User: Which surface of this bacterial sugar phosphate isomerase/epimerase does the antibody Fv cover?

Target: MPKRKQMLHILKTPTDDLQRTFMYALSLGYSCLQIPLFEMEGEAPDYDELIDLIFDFDEVICWW

Starting Fv: VH: QVQLQQSGPRLVRPSQTLSLTCAISGDSSSIGYYPWSWIRQSPSRGLEWLGRTGAYFPWRNDYAVSVKSRITVNPDTSRNQFTLQLNSVTPEDTALYYCARPGFPVVDLGIWGQGTLVTVSS VL: QSALTQPASVSGSPGQSITISCTGTSSDFGGRLLVSWYQQHPDKAPKVLLYERLPRKSGVSSRFSGSKSGNTASLTISGLQAEDQADYHCSSLDDDFLVVFGGGTKLTVL

Here is the predicted structure of the unmutated complex.
Amino acid sequence: MPKRKQMLHILKTPTDDLQRTFMYALSLGYSCLQIPLFEMEGEAPDYDELIDLIFDFDEVICWW
Amino acid sequence: QVQLQQSGPRLVRPSQTLSLTCAISGDSSSIGYYPWSWIRQSPSRGLEWLGRTGAYFPWRNDYAVSVKSRITVNPDTSRNQFTLQLNSVTPEDTALYYCARPGFPVVDLGIWGQGTLVTVSS
Amino acid sequence: QSALTQPASVSGSPGQSITISCTGTSSDFGGRLLVSWYQQHPDKAPKVLLYERLPRKSGVSSRFSGSKSGNTASLTISGLQAEDQADYHCSSLDDDFLVVFGGGTKLTVL
């Protein structure tokens, strides 16, 4: 099977219905990973890990 | 601190549906934002990831190819839990089932439930 | 069954170093070779040890380290101790971000 391009969604705040509609449309044709950053900051996140991950994706979209 | 408590039947007959529940404590507002996973473990196949919720992208549930035709994972925000349903089970589905949540930055499974041994037999 | 290959067992004496390999295809690693390692003691759930490319998870001994080359990741445990006797699992995200596990390695400390 052909390899899809890879998209990362980073959520800095909870999203609303309009943002989710855009996320759905932008995600078509991509393999996607979602990071709910706003839920994870209280768990002492390793931002070096996040930065390394970001550079491995074809597209990165941050939502706030 | 987030903790996962599993429940469900320990014996299921062949051809029936296996249903397990994972209850989340310590953070009731976050269930829709994490990709909650189910994993199983058996002596013959080791650890086997089964699938996850699409977080608040419910159209984006991801399932392992081996079970994709039979599996559903659903969040239940009103009860702060999520479920596994595996249809048409056979004795090959006998395993220790775990639920898990990813850690940061979501490439690992950082928080695990206690495990539920499910036997599929007549 | 599993997409990643690990040796079924390894052994070592206290104080020695051992290495556990985890090998797959480029597709099994999603072209990124991002590997997580888990330690599992009997009757316990797996516990994440480290994420291959990054610092060890909080509370994990510096005796655990990871390395990678080609389509193989390695977990090295230095200064073996009796409590290191456990099962060890590797995992990765494939091209579609599905989780792939290795078959597991039983470590015996002699």

Model: It covers a largely hydrophobic stretch from Cys32 to Met40 and an acidic helix bearing Glu49 and Asp56. All structures and outcomes here are computed, and none is measured. Numbering runs sequentially along each chain; binder residues carry VH or VL, and unprefixed residues are the target's.

User: What happens with VH arginine 60 to tyrosine plus VL leucine 54 to arginine?

Model: This variant is predicted to bind far better and becomes the parent. The pose shifts, and VH position 60 trades contact with Cys32 for Gln34. VL Leu54 rests against Glu49, whereas arginine forms salt bridges with both Asp46 and Glu49. Either swap could account for the gain.

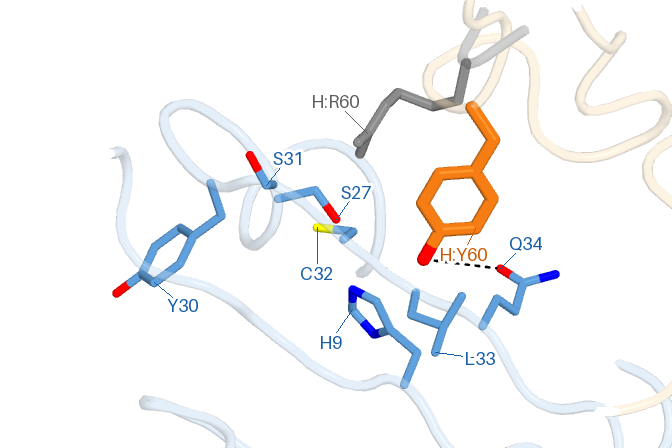
VH arginine 60 to tyrosine near Cys32 and Gln34, with the old side chain gray, the new orange and target residues blue. The close-ups each come from a single predicted structure, whose polar contacts are dashed; the text goes by what most predictions agree on, which may be fewer bonds.

User: And VH tyrosine 60 to arginine with VL arginine 32 to histidine?

Model: The pair is expected to hurt. In a shifted pose, VH position 60 loses its Gln34 packing. The shorter VL His32 keeps a hydrogen bond to Gln6 and touches Phe57, but drops the bond to the Asp56 backbone. Either loss might matter.

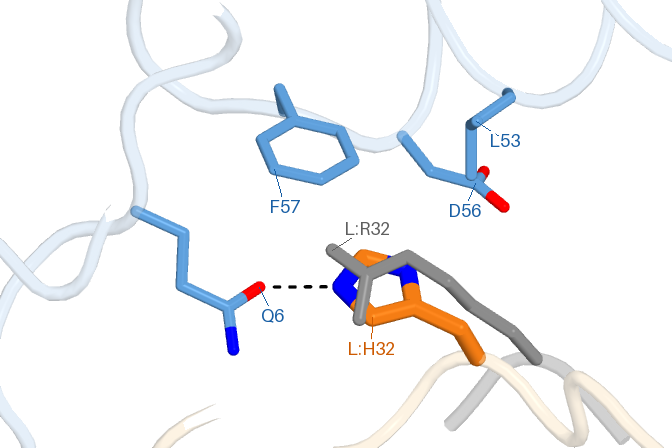
VL arginine 32 to histidine near Gln6, Asp56 and Phe57.

User: What about VL aspartate 96 to asparagine?

Model: It ranks about the same, so the parent stays. Both side chains only graze Arg4 and Ser31, suggesting that the charge contributes little.

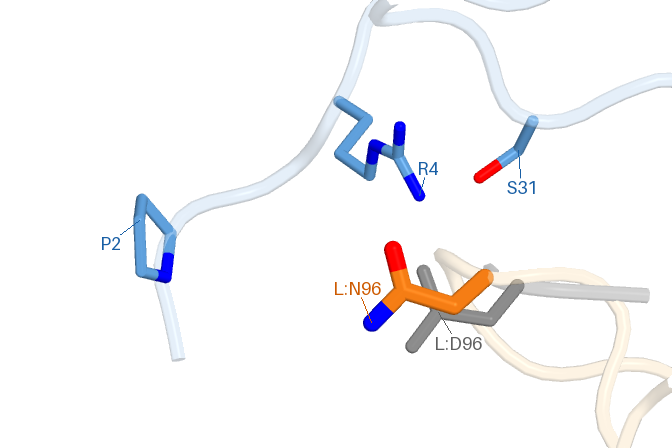
VL aspartate 96 to asparagine near Pro2, Arg4 and Ser31.

User: VH tryptophan 59 to methionine?

Model: Predicted binding is essentially unchanged, and tryptophan stays. Methionine lies against the same Met23, Tyr24 and Ser27, so a flexible hydrophobic chain apparently serves this helix as well as a ring.

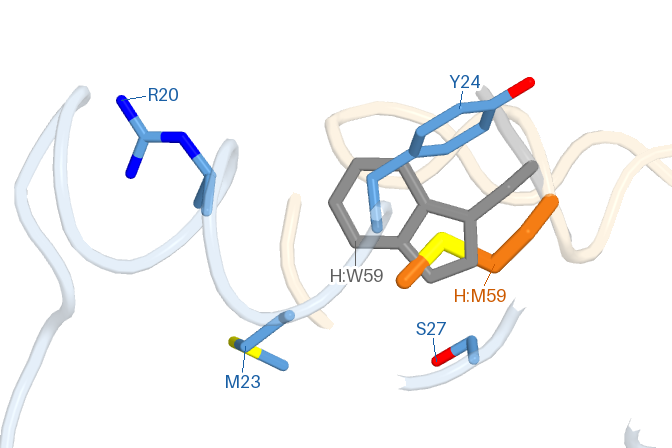
VH tryptophan 59 to methionine beside Met23, Tyr24 and Ser27.

User: How does VH arginine 101 to asparagine fare?

Model: It is predicted to weaken binding. Neither residue holds a stable target contact in this pose, so the cause is unclear, although VH Tyr34 loses its hydrogen bond to Glu39.

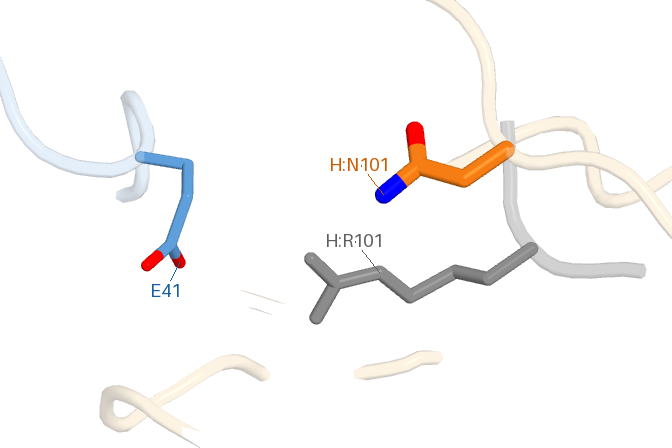
VH arginine 101 to asparagine near Glu41.

User: VH tyrosine 34 to lysine?

Model: This variant ranks lower. A salt bridge replaces the hydrogen bond to Glu39, but VH Trp59 loses contact with Met23 and VH Tyr60 with Gln34. The charge pair seemingly cannot replace a ring that helps seat the loops.

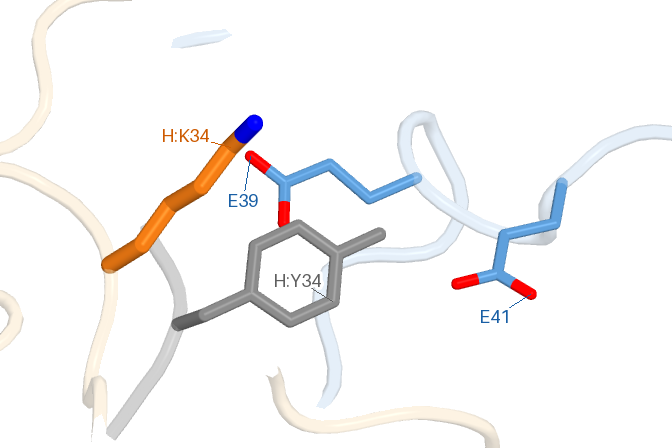
VH tyrosine 34 to lysine near Glu39 and Glu41.

User: And next door, VH tyrosine 33 to threonine?

Model: That is predicted to impair binding severely. Tyrosine spans Leu11, Pro14 and Phe38 and hydrogen-bonds to the Thr15 backbone. Threonine reaches only Phe38 and the pose shifts, so it is probably too small for this hydrophobic patch.

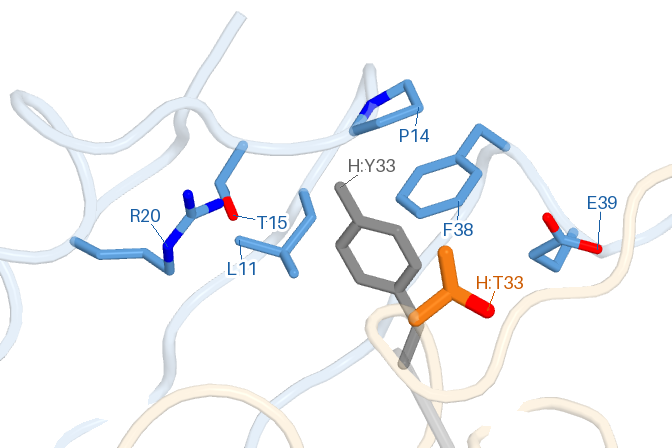
VH tyrosine 33 to threonine near Leu11, Pro14, Thr15 and Phe38.

User: What about VH tryptophan 59 to glutamate with VH phenylalanine 104 to tyrosine?

Model: The variant is predicted to bind worse. Glutamate keeps Tyr24 but gives up Met23 and Ser27. As the pose shifts, VH Tyr104 adds Glu43, Pro45 and Asp46 to the Met40 contact. Extra polarity against hydrophobic surface may be the cost, but neither swap is isolated.

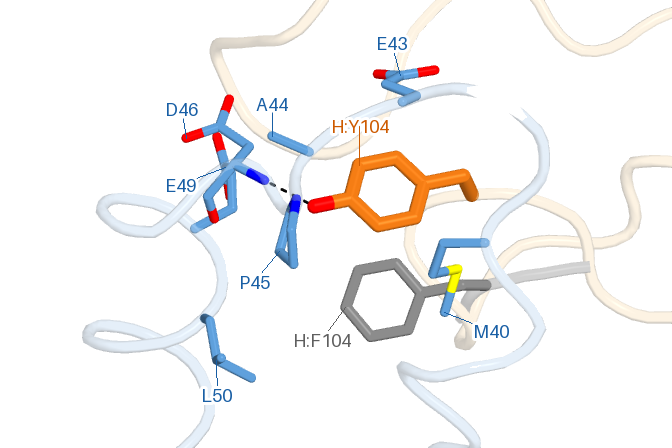
VH phenylalanine 104 to tyrosine near Met40, Glu43, Pro45 and Asp46.

User: VL glutamate 52 to asparagine?

Model: This swap is expected to help and is carried into the parent. Glutamate puts a negative charge close to Glu49, whereas neutral asparagine touches it and forms a hydrogen bond. Relief of repulsion is the likely reason.

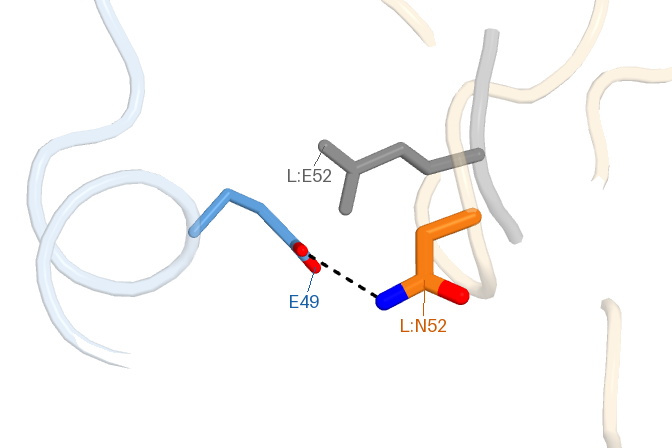
VL glutamate 52 to asparagine beside Glu49.

User: VH tyrosine 34 to phenylalanine?

Model: It is predicted to strengthen binding, making this the new parent. The ring still covers Pro36, Glu39 and Met40, without the hydrogen bond to the Glu39 backbone. Perhaps that bond does not repay the cost of taking the hydroxyl out of water. VL Asn52 also loses its bond to Glu49, so the contacts alone do not explain the gain.

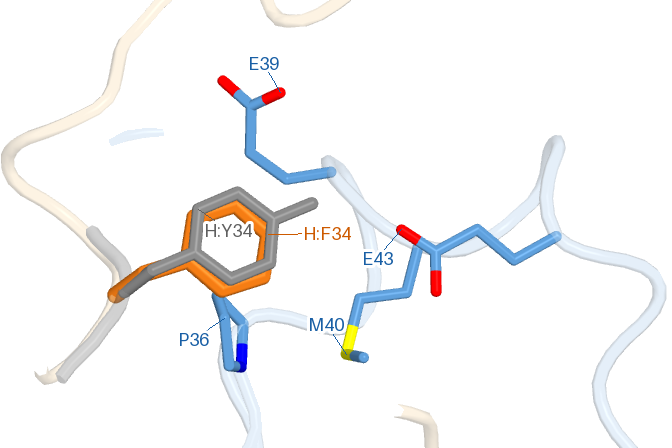
VH tyrosine 34 to phenylalanine near Pro36, Glu39 and Met40.

User: What does VH tyrosine 60 to arginine do alone?

Model: It ranks lower. Tyrosine lies against Cys32 and Gln34 and hydrogen-bonds to the latter, while arginine finds no lasting partner. This isolates a contribution from tyrosine, probably through its fit along the strand.

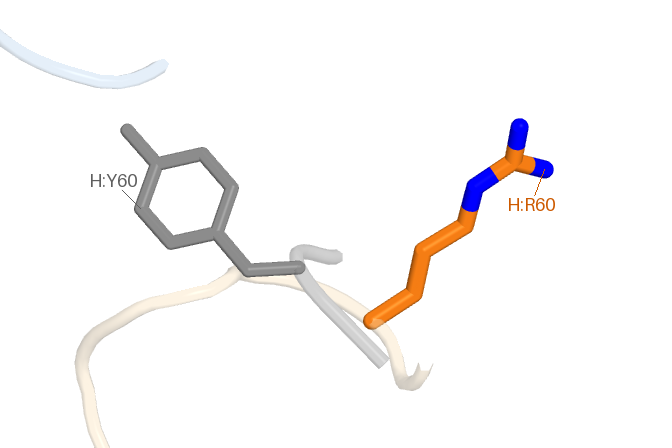
VH tyrosine 60 to arginine, with the old binder laid onto the new pose and no target residue close enough to draw.

User: VH serine 29 to asparagine together with VH phenylalanine 57 to serine?

Model: Together they are predicted to impair binding. VH position 29 loses its hydrogen bond to Glu39. VH Ser57 bonds to Gln34 but gives up the ring's packing against Leu11, Arg20 and Met23. Both losses are plausible causes.

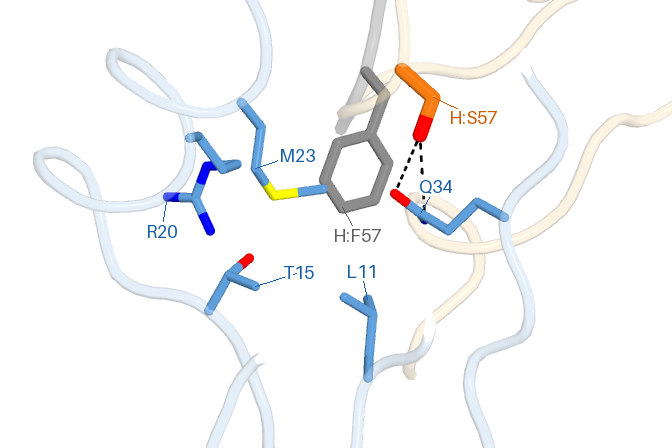
VH phenylalanine 57 to serine near Leu11, Arg20, Met23 and Gln34.

User: VH proline 105 to leucine?

Model: This variant is predicted to bind far worse. Leucine keeps the Leu53 contact and adds Ile35, so local packing does not explain it. Proline's rigid ring may hold the CDR-H3 loop in a suitable shape.

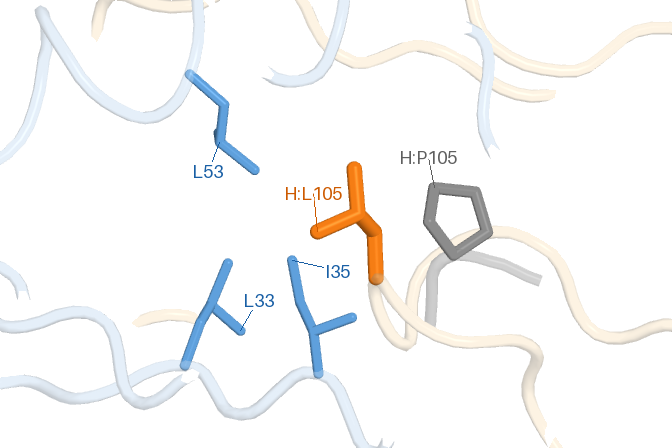
VH proline 105 to leucine near Leu33, Ile35 and Leu53, with the old binder laid onto the new pose.

User: How about VH tyrosine 60 to arginine plus VH valine 107 to alanine?

Model: The combination ranks far lower. Arginine loses Cys32 and Gln34 and sits near the similarly charged Arg4, while alanine loses valine's light touch on Leu33. Since the arginine swap alone costs less, VH Val107 seems to matter, perhaps by supporting its loop.

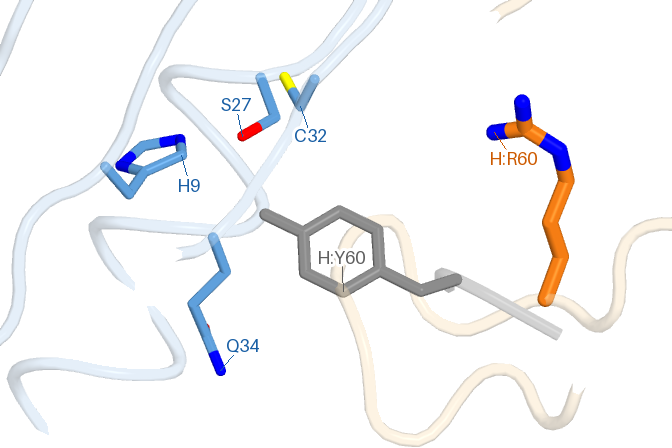
VH tyrosine 60 to arginine near His9, Ser27, Cys32 and Gln34.

User: And VH tyrosine 60 to arginine with VL arginine 32 to tyrosine?

Model: These are expected to hurt greatly. VH position 60 again loses its strand contacts. VL Tyr32 trades arginine's hydrogen bond to Gln6 for one to Asp58 and lies against Gln6, Asp56 and Phe57. It appears to deepen the loss despite removing a positive charge near Lys3, and the contacts leave the reason uncertain.

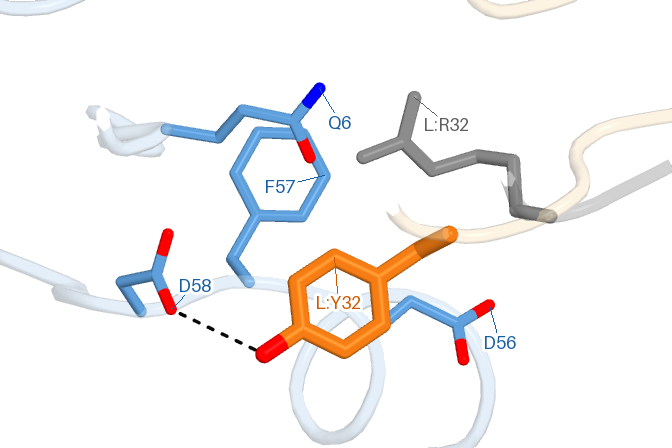
VL arginine 32 to tyrosine near Gln6, Asp56, Phe57 and Asp58.

User: What does VH arginine 101 to asparagine do in the current parent?

Model: It is predicted to weaken binding sharply. Here arginine forms a salt bridge with Glu43, which short, neutral asparagine cannot replace. Packing against Met40, Leu37 and Leu53 also drops away elsewhere, suggesting that arginine helps position other binder residues.

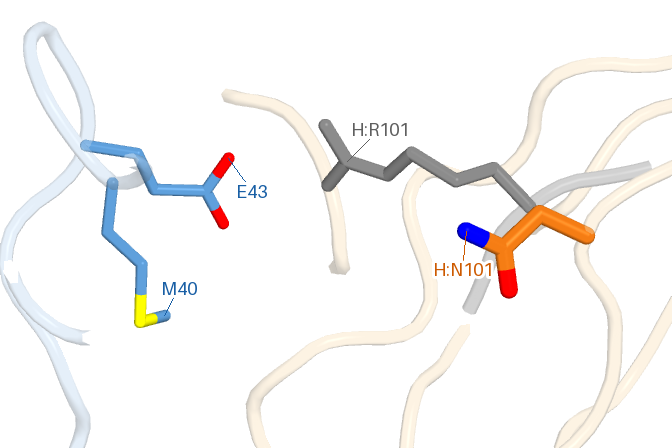
VH arginine 101 to asparagine near Met40 and Glu43.

User: VL arginine 54 to histidine?

Model: The variant ranks about level with the parent, which keeps arginine. Histidine still touches Glu49 but loses the salt bridges to Asp46, Asp48, Glu49 and Asp52. Those apparently add little overall, perhaps because water competes for the charges.

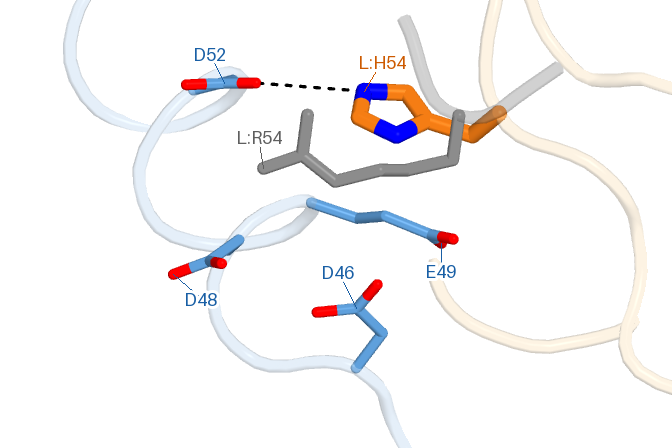
VL arginine 54 to histidine near Asp46, Asp48, Glu49 and Asp52.

User: VH valine 106 to threonine?

Model: It is predicted to bind much worse. Valine nestles against Ile35 and Met40; threonine keeps Ile35 and bonds to the Gln34 backbone but loses Met40. As their sizes are similar, a hydroxyl in hydrophobic surroundings is the likely problem.

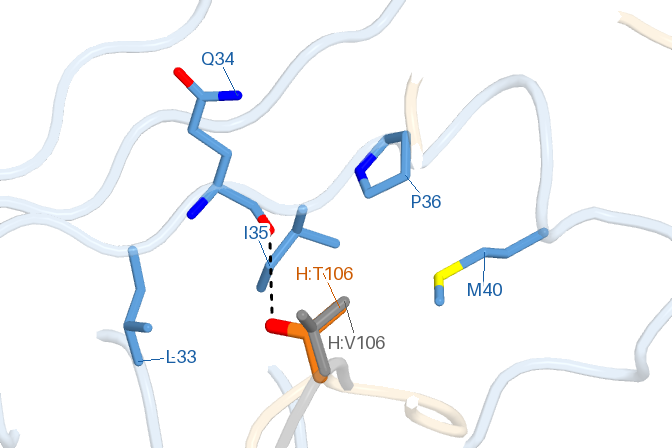
VH valine 106 to threonine near Gln34, Ile35 and Met40.

User: Which design ranks highest overall?

Model: It is this Fv: VH: QVQLQQSGPRLVRPSQTLSLTCAISGDSSSIGYFPWSWIRQSPSRGLEWLGRTGAYFPWYNDYAVSVKSRITVNPDTSRNQFTLQLNSVTPEDTALYYCARPGFPVVDLGIWGQGTLVTVSS VL: QSALTQPASVSGSPGQSITISCTGTSSDFGGRLLVSWYQQHPDKAPKVLLYNRRPRKSGVSSRFSGSKSGNTASLTISGLQAEDQADYHCSSLDDDFLVVFGGGTKLTVL

It carries VH arginine 60 to tyrosine, VH tyrosine 34 to phenylalanine, VL leucine 54 to arginine and VL glutamate 52 to asparagine. It is predicted to bind far better than the start, with a confidently modelled interface.

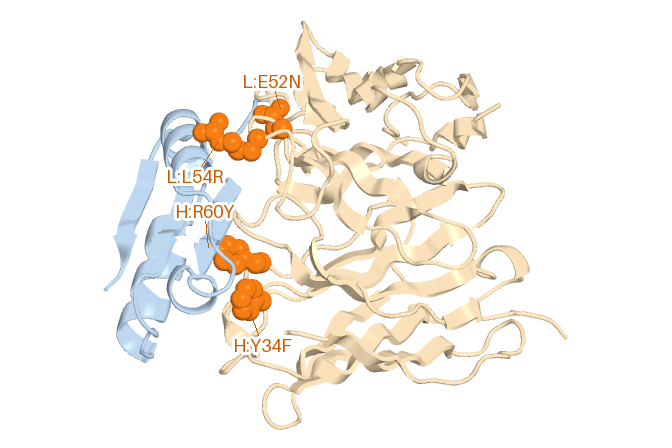
The whole final complex, with the target pale blue, the binder pale orange and side chains that differ from the start as orange spheres.

User: What does this target want from a binder?

Model: The predictions favor aromatic side chains on the VH loops: VH Tyr33 over Leu11, Pro14 and Phe38, VH Phe34 over Pro36 and Met40, and VH Tyr60 along Cys32 and Gln34. In CDR-H3 they favor VH Arg101 near Glu43, rigid VH Pro105 and nonpolar VH Val106 against Ile35. Support for keeping VH Phe57, VH Phe104, VH Val107 and VL Arg32 comes only from paired swaps.

Facing the acidic helix, neutral asparagine is preferred to glutamate at VL position 52. There is latitude for histidine at VL position 54, asparagine at VL position 96 and methionine at VH position 59. The predictions argue against placing negative charge beside Glu49, shrinking VH Tyr33, or trading hydrophobic packing for an extra hydrogen bond or salt bridge.